# Antibody changes against a DUF1858 domain

The antibody covered a surface of helices and connecting loops on a DUF1858 domain-containing protein from Bacillota. That surface mixed exposed nonpolar side chains with positively charged lysines and an arginine. The binder was an Fv, a pair of heavy-chain and light-chain variable domains.

Target sequence: MMKIIQLNNSLYDICQKHPEVISIMSELGFTHINKPGLLQTAGKVMTIEKGCKMRGIPFDMVAKTFEQHGFTLMED

Starting design: VH: EVQLQESGAELMKPGASVKISCKATGYTFTDYYMEWIKQRPGHSLEWIGEIDPEFGIKYYNEKVKGKVTFTADASSNTAYMQLSSLTSEDSAVYYCARGGFIFAYWGQGTTLTVSS VL: DIELTQSPATLSVTPGDSVSLSCRASQSASQFLHWYQQKSHESPRLLIKYISQSESGIPSRFSGSGSGTDFTLSINSVETEDFGVYFCQQSGKEPFTFGGGTKLDIK

A model of the two together, with the target as the first chain:
């Protein structure tokens, strides 16, 4: 069963609904997502797409990783 | 066109402090990490760390903890690296680079010479 | 830290030769392995990102391959403009690290 992630949601909201996304983002090199307070501050205005842009990671690489963990990334 | 313009060469004495600047043009400054890289003559490149210019969040290589401080000024699109308590081992070329996981755009390098 | 070991340290070639430069990681860097060229008195230039993806504007004679801990930069039909030092860099784990470099000398 594929779970849906709406890309317009903040990283904070996505991780609250799907806590396993924290480990997926870490697998993609976003290892600082676990720093205390960071998700509750910057994460509320950060999106997966913006984080990927800031790190220069190809979005199709991100989407494939999420699919391997049972998630489909969708735009509104 | 993306450009990173660093401040000019510095000649410093041991024990002093220096602040190197990196002015970014041609892109939205707050959309990318800024990286700092050291290259001593005849040595490889050494990653110093990075700053998120939107939130001011900094990550330092543990080897430079206490030596280096990053700041960024979004109003001037400029990142800064301050080095303190200079020794001859700090003599190197220092690059800024637009970052993330890859460093696609680099400044021209700032040569720092520390001698008595 | 992930240590990157490049070999050979120096490679002397005639223009037109094809060469391979090796980068070996002390532990897996996953897909986060990238290649740079640095010419004398210049800033590094990104060539290949994420093992095998060419950066925009890079000649097709440059290609990357490998996985996990063993990575290769290939230059097909070396040109005189290719001399310089080539570095691999990993961003799979902090601190980000660079290899020691391979100097490509053109005879």
């Amino acid at each position: 069963m594929m779970k849906i992630i709406q890309l317009n949601n903040s990283l904070y909201d996505i991780c609250q609904k799907h806590p396993e996304v924290i480990s997926i983002m870490s697998e993609l090199g976003f290892t600082h997502i676990n720093k205390p307070g960071l998700l509750q501050t910057a994460g509320k205005v950060m999106t997966i797409e913006k984080g990927c842009k800031m790190r220069g990671i190809p979005f199709d690489m991100v989407a494939k990783t999420f699919e391997q963990h049972g998630f489909t990334l969708m735009e509104d | 066109e993306v450009q990173l313009q660093e401040s000019g060469a510095e000649l410093m004495k041991p024990g002093a402090s220096v602040k190197i600047s990196c002015k970014a043009t041609g892109y939205t400054f707050t959309d990318y990490y800024m990286e700092w890289i050291k290259q001593r003559p005849g040595h490889s490149l050494e990653w110093i760390g990075e700053i998120d210019p939107e939130f001011g969040i900094k990550y330092y290589n543990e080897k430079v903890k206490g030596k280096v401080t990053f700041t960024a000024d979004a109003s001037s699109n400029t990142a800064y690296m301050q080095l303190s308590s200079l020794t001859s081992e700090d003599s190197a070329v220092y690059y800024c680079a637009r970052g993330g996981f890859i460093f696609a755009y680099w400044g021209q390098g700032t040569t720092l010479t520390v001698s008595s | 830290d992930i240590e990157l070991t490049q070999s050979p340290a120096t490679l002397s070639v005639t223009p037109g030769d094809s060469v391979s430069l090796s980068c070996r990681a002390s532990q897996s860097a996953s897909q986060f392995l990238h290649w740079y060229q640095q010419k004398s008195h210049e800033s590094p230039r990104l060539l290949i990102k994420y093992i095998s993806q060419s950066e925009s504007g890079i000649p097709s004679r440059f290609s990357g391959s490998g996985s996990g801990t063993d990575f290769t930069l290939s230059i097909n039909s070396v040109e005189t403009e290719d001399f310089g030092v080539y570095f691999c860099q990993q961003s799979g784990k902090e601190p980000f690290t660079f290899g020691g470099g391979t100097k490509l000398d053109i005879k």

Nothing was measured in the lab: structures and outcomes alike were computed. Residues are numbered sequentially along each chain, not by an antibody convention.

At the start, the heavy chain's binding loops (CDRs) lay over target Met54 and Arg55 and formed salt bridges with target Lys50, Lys53 and Arg55. The light chain covered target Leu28, His32 and much of the stretch from Gly56 to Met61. Each mutant was built from and compared with the incumbent, the best design up to that point.

## Heavy-chain Tyr33Phe

Heavy-chain Tyr33Phe, in CDR-H1, left predicted affinity essentially unchanged. Tyrosine had rested against target Met54 and Arg55, and phenylalanine did the same. Because the two differ only by a hydroxyl, that group probably contributed little. The starting design remained the incumbent.

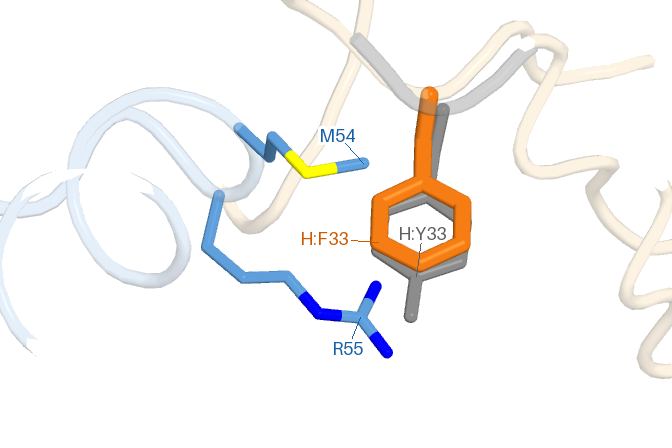
Heavy-chain Tyr33Phe beside target Met54 and Arg55, with the old side chain in gray, the new one in orange and target residues in blue. Dashes in these pictures mark polar contacts in a single prediction; the description keeps to bonds found in a majority of the models.

## Heavy-chain Glu54Leu

With Glu54Leu in CDR-H2, the antibody was predicted to bind more tightly. The glutamate had formed a salt bridge with target Lys50, which leucine only grazed, so the contacts did not explain the gain. One possibility is that the bridge failed to repay the cost of stripping water from a carboxylate, a cost that nonpolar side chains avoid. This mutant became the incumbent.

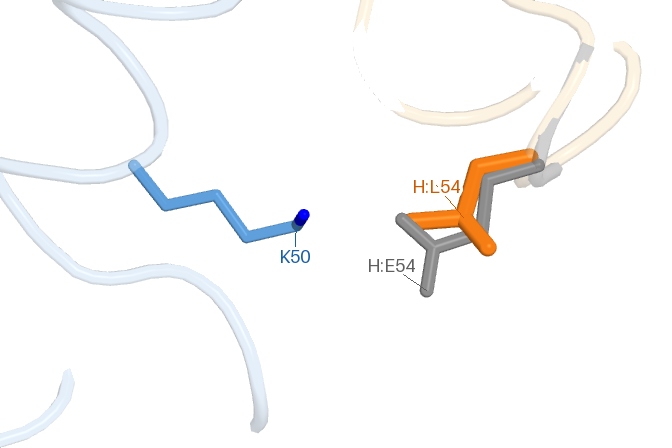
Heavy-chain Glu54Leu and target Lys50.

## Light-chain Glu94Gly

The CDR-L3 change Glu94Gly made no appreciable difference to predicted affinity. Glutamate had leaned on target His32, hydrogen-bonded to it and paired with target Arg55, whereas glycine kept no consistent contact. These polar interactions apparently brought little net benefit, as can happen when water is an equally good partner. Light-chain Glu94 was retained.

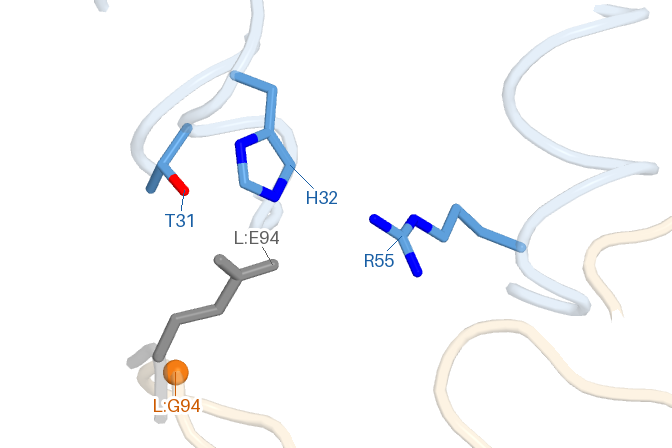
Light-chain Glu94Gly with target Thr31, His32 and Arg55.

## Heavy-chain Asp52Asn

Predicted affinity increased when Asp52 in CDR-H2 became asparagine. Both side chains only brushed target Met54. Elsewhere, heavy-chain Leu54 settled against that methionine, while heavy-chain Phe101 lost its contact with target Phe30.

Asparagine has nearly the shape of aspartate but no charge, so it may have made a better neighbor for the nonpolar methionine and leucine. The change was carried forward alongside heavy-chain Leu54.

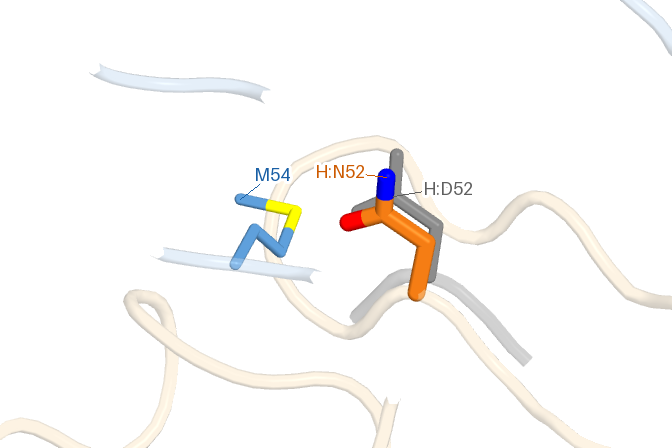
Heavy-chain Asp52Asn next to target Met54.

## Heavy-chain Tyr33Phe with Leu54 and Asn52

On the updated incumbent, heavy-chain Tyr33Phe was predicted to bind about as tightly as its parent. Either ring lay against target Met54 and Arg55, and the mutant added a contact between light-chain Phe32 and target Ile57. The hydroxyl again seemed dispensable, but removing it offered no advantage, and tyrosine stayed.

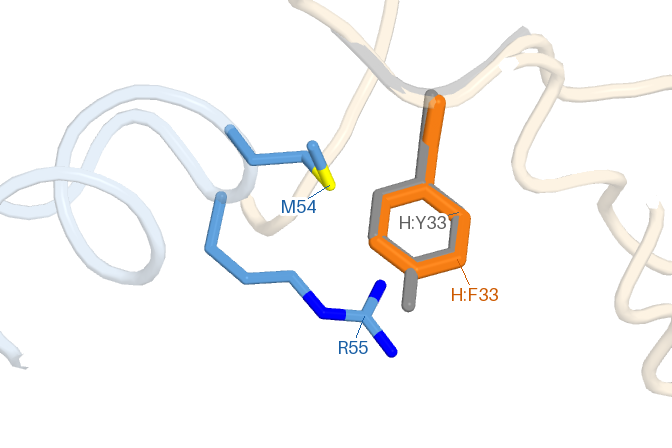
Heavy-chain Tyr33Phe with target Met54 and Arg55.

## Heavy-chain Asp31Thr

The Asp31Thr mutant, altered in CDR-H1, was predicted to bind more weakly. Aspartate had made a salt bridge with target Lys53. Threonine still pressed against the lysine but could not balance its charge, which probably accounted for the loss. Unlike the bridge given up at heavy-chain position 54, this one appeared worth having. The incumbent kept its aspartate.

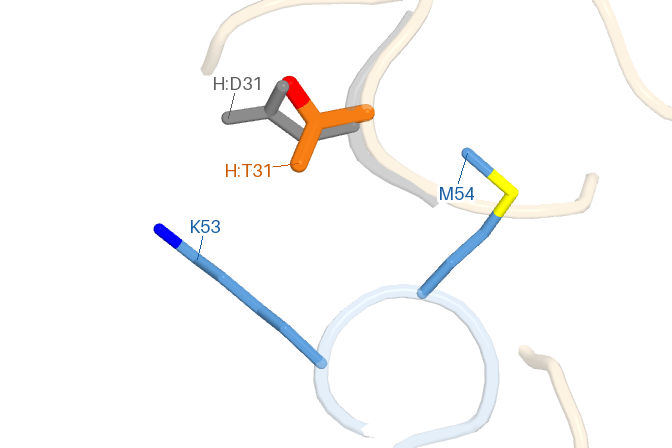
Heavy-chain Asp31Thr near target Lys53 and Met54.

## Heavy-chain Gly99Ser

Replacing Gly99 in CDR-H3 with serine decreased predicted affinity. Glycine had lightly touched target Met54 and Arg55, and serine extended that faint contact to target Gly56. Light-chain Glu94 regained a salt bridge with target Arg55, but heavy-chain Leu54 came away from target Met54.

Glycine takes up minimal room and permits backbone angles that other residues resist. Even a small side chain may therefore have disturbed how the loops sat on the target. The change was dropped.

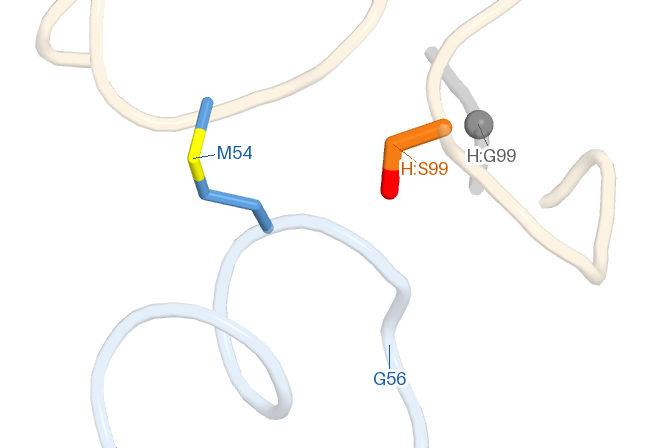
Heavy-chain Gly99Ser beside target Met54 and Gly56.

## Light-chain Gln53Glu

Predicted affinity held steady with Gln53Glu in CDR-L2. Both residues just skimmed target Pro58, and light-chain Phe32 picked up a contact with target Ile57. Proline offers no charged partner, so the new carboxylate presumably had little to gain at this margin of the interface. The incumbent stood.

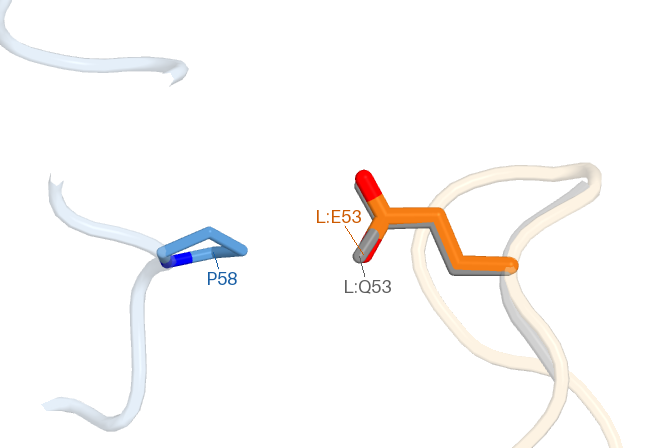
Light-chain Gln53Glu and target Pro58.

## Heavy-chain Tyr33Trp

Tryptophan in place of heavy-chain Tyr33 gave a mutant predicted to bind more tightly. Its partners were still target Met54 and Arg55, so any explanation had to be inferred from chemistry. A broad indole ring can cover more of a methionine and interact favorably with arginine's flat, charged end. Since phenylalanine had merely matched tyrosine, ring size seemed more important than the hydroxyl. Heavy-chain Trp33 joined the incumbent.

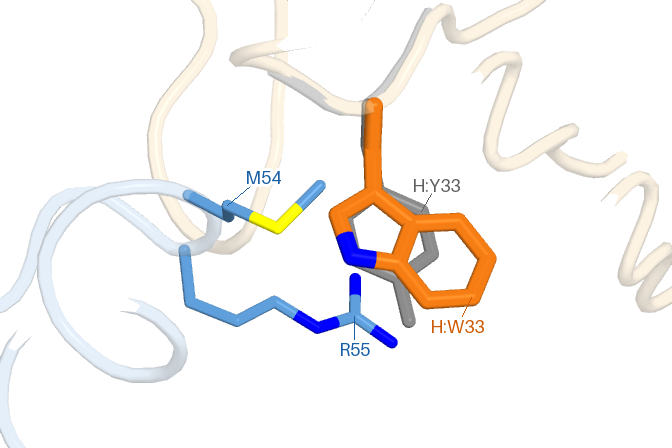
Heavy-chain Tyr33Trp against target Met54 and Arg55.

## Light-chain Glu94Gln

The light-chain Glu94Gln mutant was level with the incumbent in predicted affinity. Glutamine preserved the hydrogen bond to target His32, though it no longer lay snugly against that residue. This agreed with the glycine mutant in suggesting that the position did not need a charge. The change was not adopted.

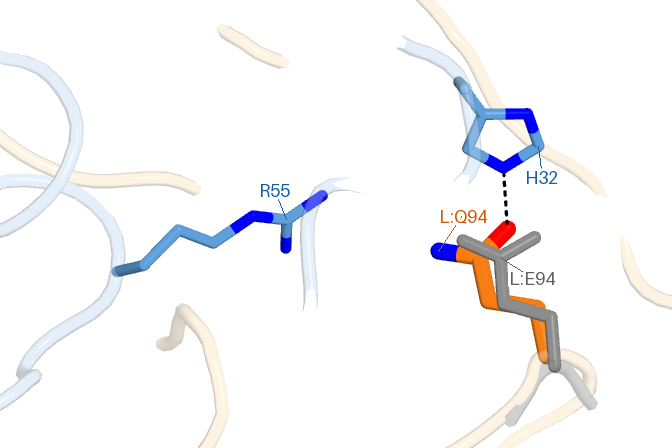
Light-chain Glu94Gln with target His32 and Arg55.

## Light-chain Gly92Leu

Gly92Leu in CDR-L3 increased predicted affinity. Glycine had been in marginal contact with target Thr31; leucine also reached target Glu27 and Gly29, though all these touches were light. Meanwhile, heavy-chain Phe101 recovered its contact with target Phe30, light-chain Phe32 met target Ile57, and light-chain Glu94 paired with target Arg55.

Leucine may have filled spare room or steadied its loop, helping nearby residues settle. The contacts at light-chain positions 32 and 94 had also appeared in mutants that did not improve, so neither was a sufficient explanation. This mutant became the incumbent.

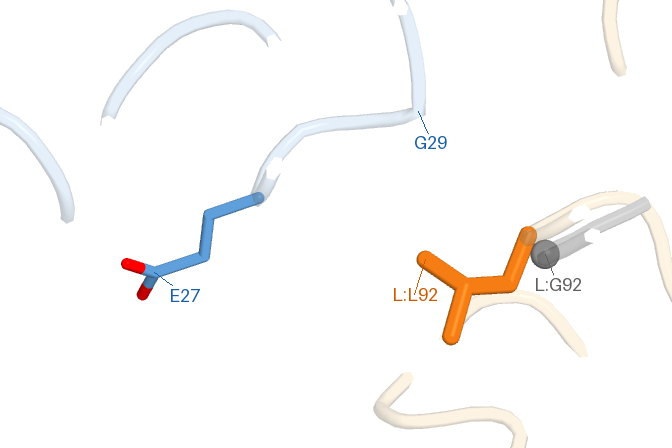
Light-chain Gly92Leu near target Glu27 and Gly29.

## Light-chain Glu94Gln with Leu92

With light-chain Leu92 in place, Glu94Gln again left predicted affinity about the same. Glutamine kept the hydrogen bond to target His32 but gave up both the close fit against it and the salt bridge to target Arg55. Heavy-chain Glu50 also paired with that arginine in the incumbent, which may have made another acid redundant. Glutamate stayed.

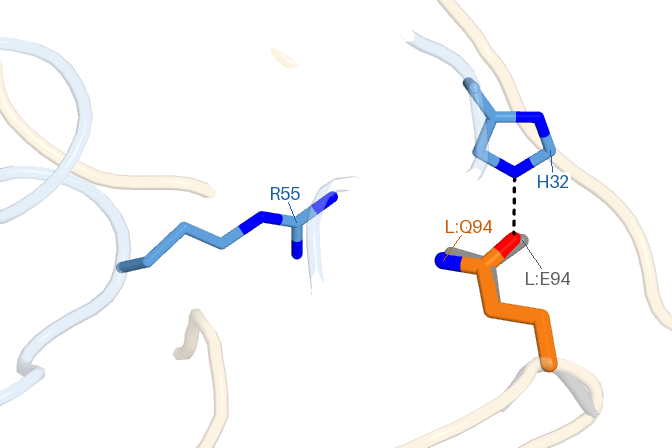
Light-chain Glu94Gln beside target His32 and Arg55.

## Light-chain Gln53Met

Light-chain Gln53Met was predicted to bind neither more tightly nor more weakly. Methionine made a fuller contact with target Pro58 than glutamine had, a reasonable pairing of nonpolar groups. Yet amide, acid and thioether side chains had all fared alike, suggesting that this position contributed little. The change was set aside.

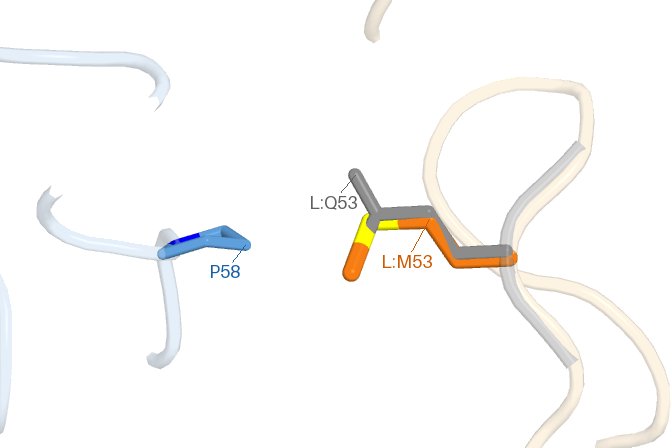
Light-chain Gln53Met against target Pro58.

## Heavy-chain Leu54Phe

Exchanging heavy-chain Leu54 for phenylalanine had no clear effect on predicted affinity. Each side chain nestled against target Met54. The site seemed to accept aliphatic and aromatic groups equally, with no reward for extra bulk, and leucine was kept.

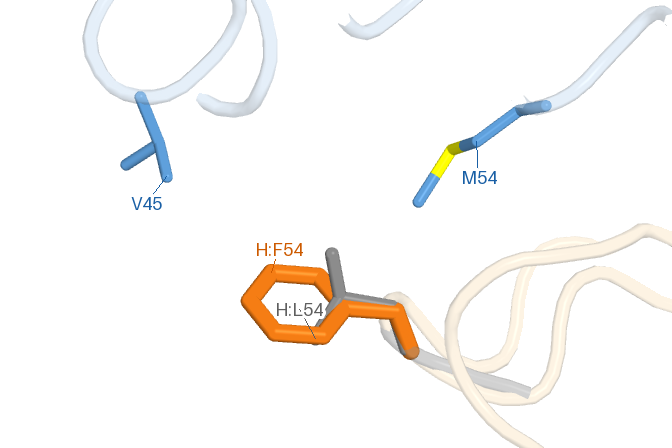
Heavy-chain Leu54Phe with target Val45 and Met54.

## Light-chain Tyr50Val

The CDR-L2 mutant Tyr50Val was predicted to bind far more weakly. Tyrosine had hydrogen-bonded to the backbone of target Gly56 and spread across target Gly56, Ile57, Pro58 and Met61. Valine reached only the proline, and light-chain Phe32 also lost contact with target Gly29.

A short, branched side chain could replace neither the ring's coverage nor its hydroxyl. Both were lost together, so their separate contributions remained unknown. Tyrosine was retained.

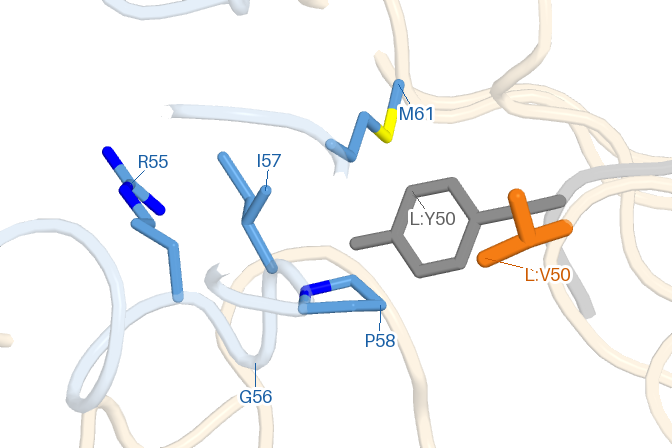
Light-chain Tyr50Val with target Arg55, Gly56, Ile57, Pro58 and Met61.

## The final design

The best design combined heavy-chain Tyr33Trp, Asp52Asn and Glu54Leu with light-chain Gly92Leu. It was predicted to bind far more tightly than the starting antibody, and its interface was modelled with confidence.

Final design: VH: EVQLQESGAELMKPGASVKISCKATGYTFTDYWMEWIKQRPGHSLEWIGEINPLFGIKYYNEKVKGKVTFTADASSNTAYMQLSSLTSEDSAVYYCARGGFIFAYWGQGTTLTVSS VL: DIELTQSPATLSVTPGDSVSLSCRASQSASQFLHWYQQKSHESPRLLIKYISQSESGIPSRFSGSGSGTDFTLSINSVETEDFGVYFCQQSLKEPFTFGGGTKLDIK

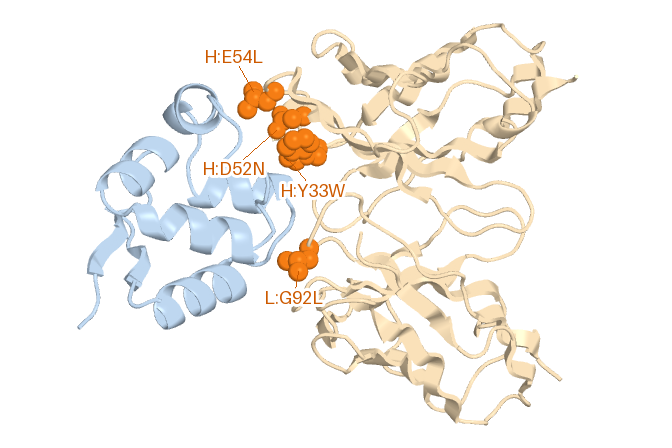
The final complex, with the target in pale blue, the binder in pale orange and side chains that differ from the start as orange spheres.

## What this target wants from a binder

The predictions favored a large aromatic ring over target Met54 and Arg55, best supplied by heavy-chain Trp33. Beside that methionine they preferred neutral asparagine at heavy-chain position 52 and leucine or phenylalanine at 54. They also favored heavy-chain Asp31, which paired with target Lys50 and Lys53 in the final model, light-chain Tyr50 across the target's Gly56 to Met61 stretch, and light-chain Leu92 near target Gly29.

Other residues carried the modelled interface but were never varied. Heavy-chain Phe101 touched target Gly29, Phe30, Arg55 and Ile57, with a backbone hydrogen bond to the arginine, which also paired with heavy-chain Glu50. Heavy-chain Phe55 covered target Ala42, Val45 and Met46, while light-chain Phe32 met target Leu28, Gly29, Ile57 and Met61.

The predictions argued against shrinking light-chain Tyr50, neutralizing heavy-chain Asp31, adding a side chain at heavy-chain Gly99, or placing acids at heavy-chain positions 52 and 54. Light-chain positions 53 and 94 tolerated every substitution tried. Overall, they favored aromatic and nonpolar coverage of this positively charged surface, with negative charge at selected sites such as the one facing target Lys53.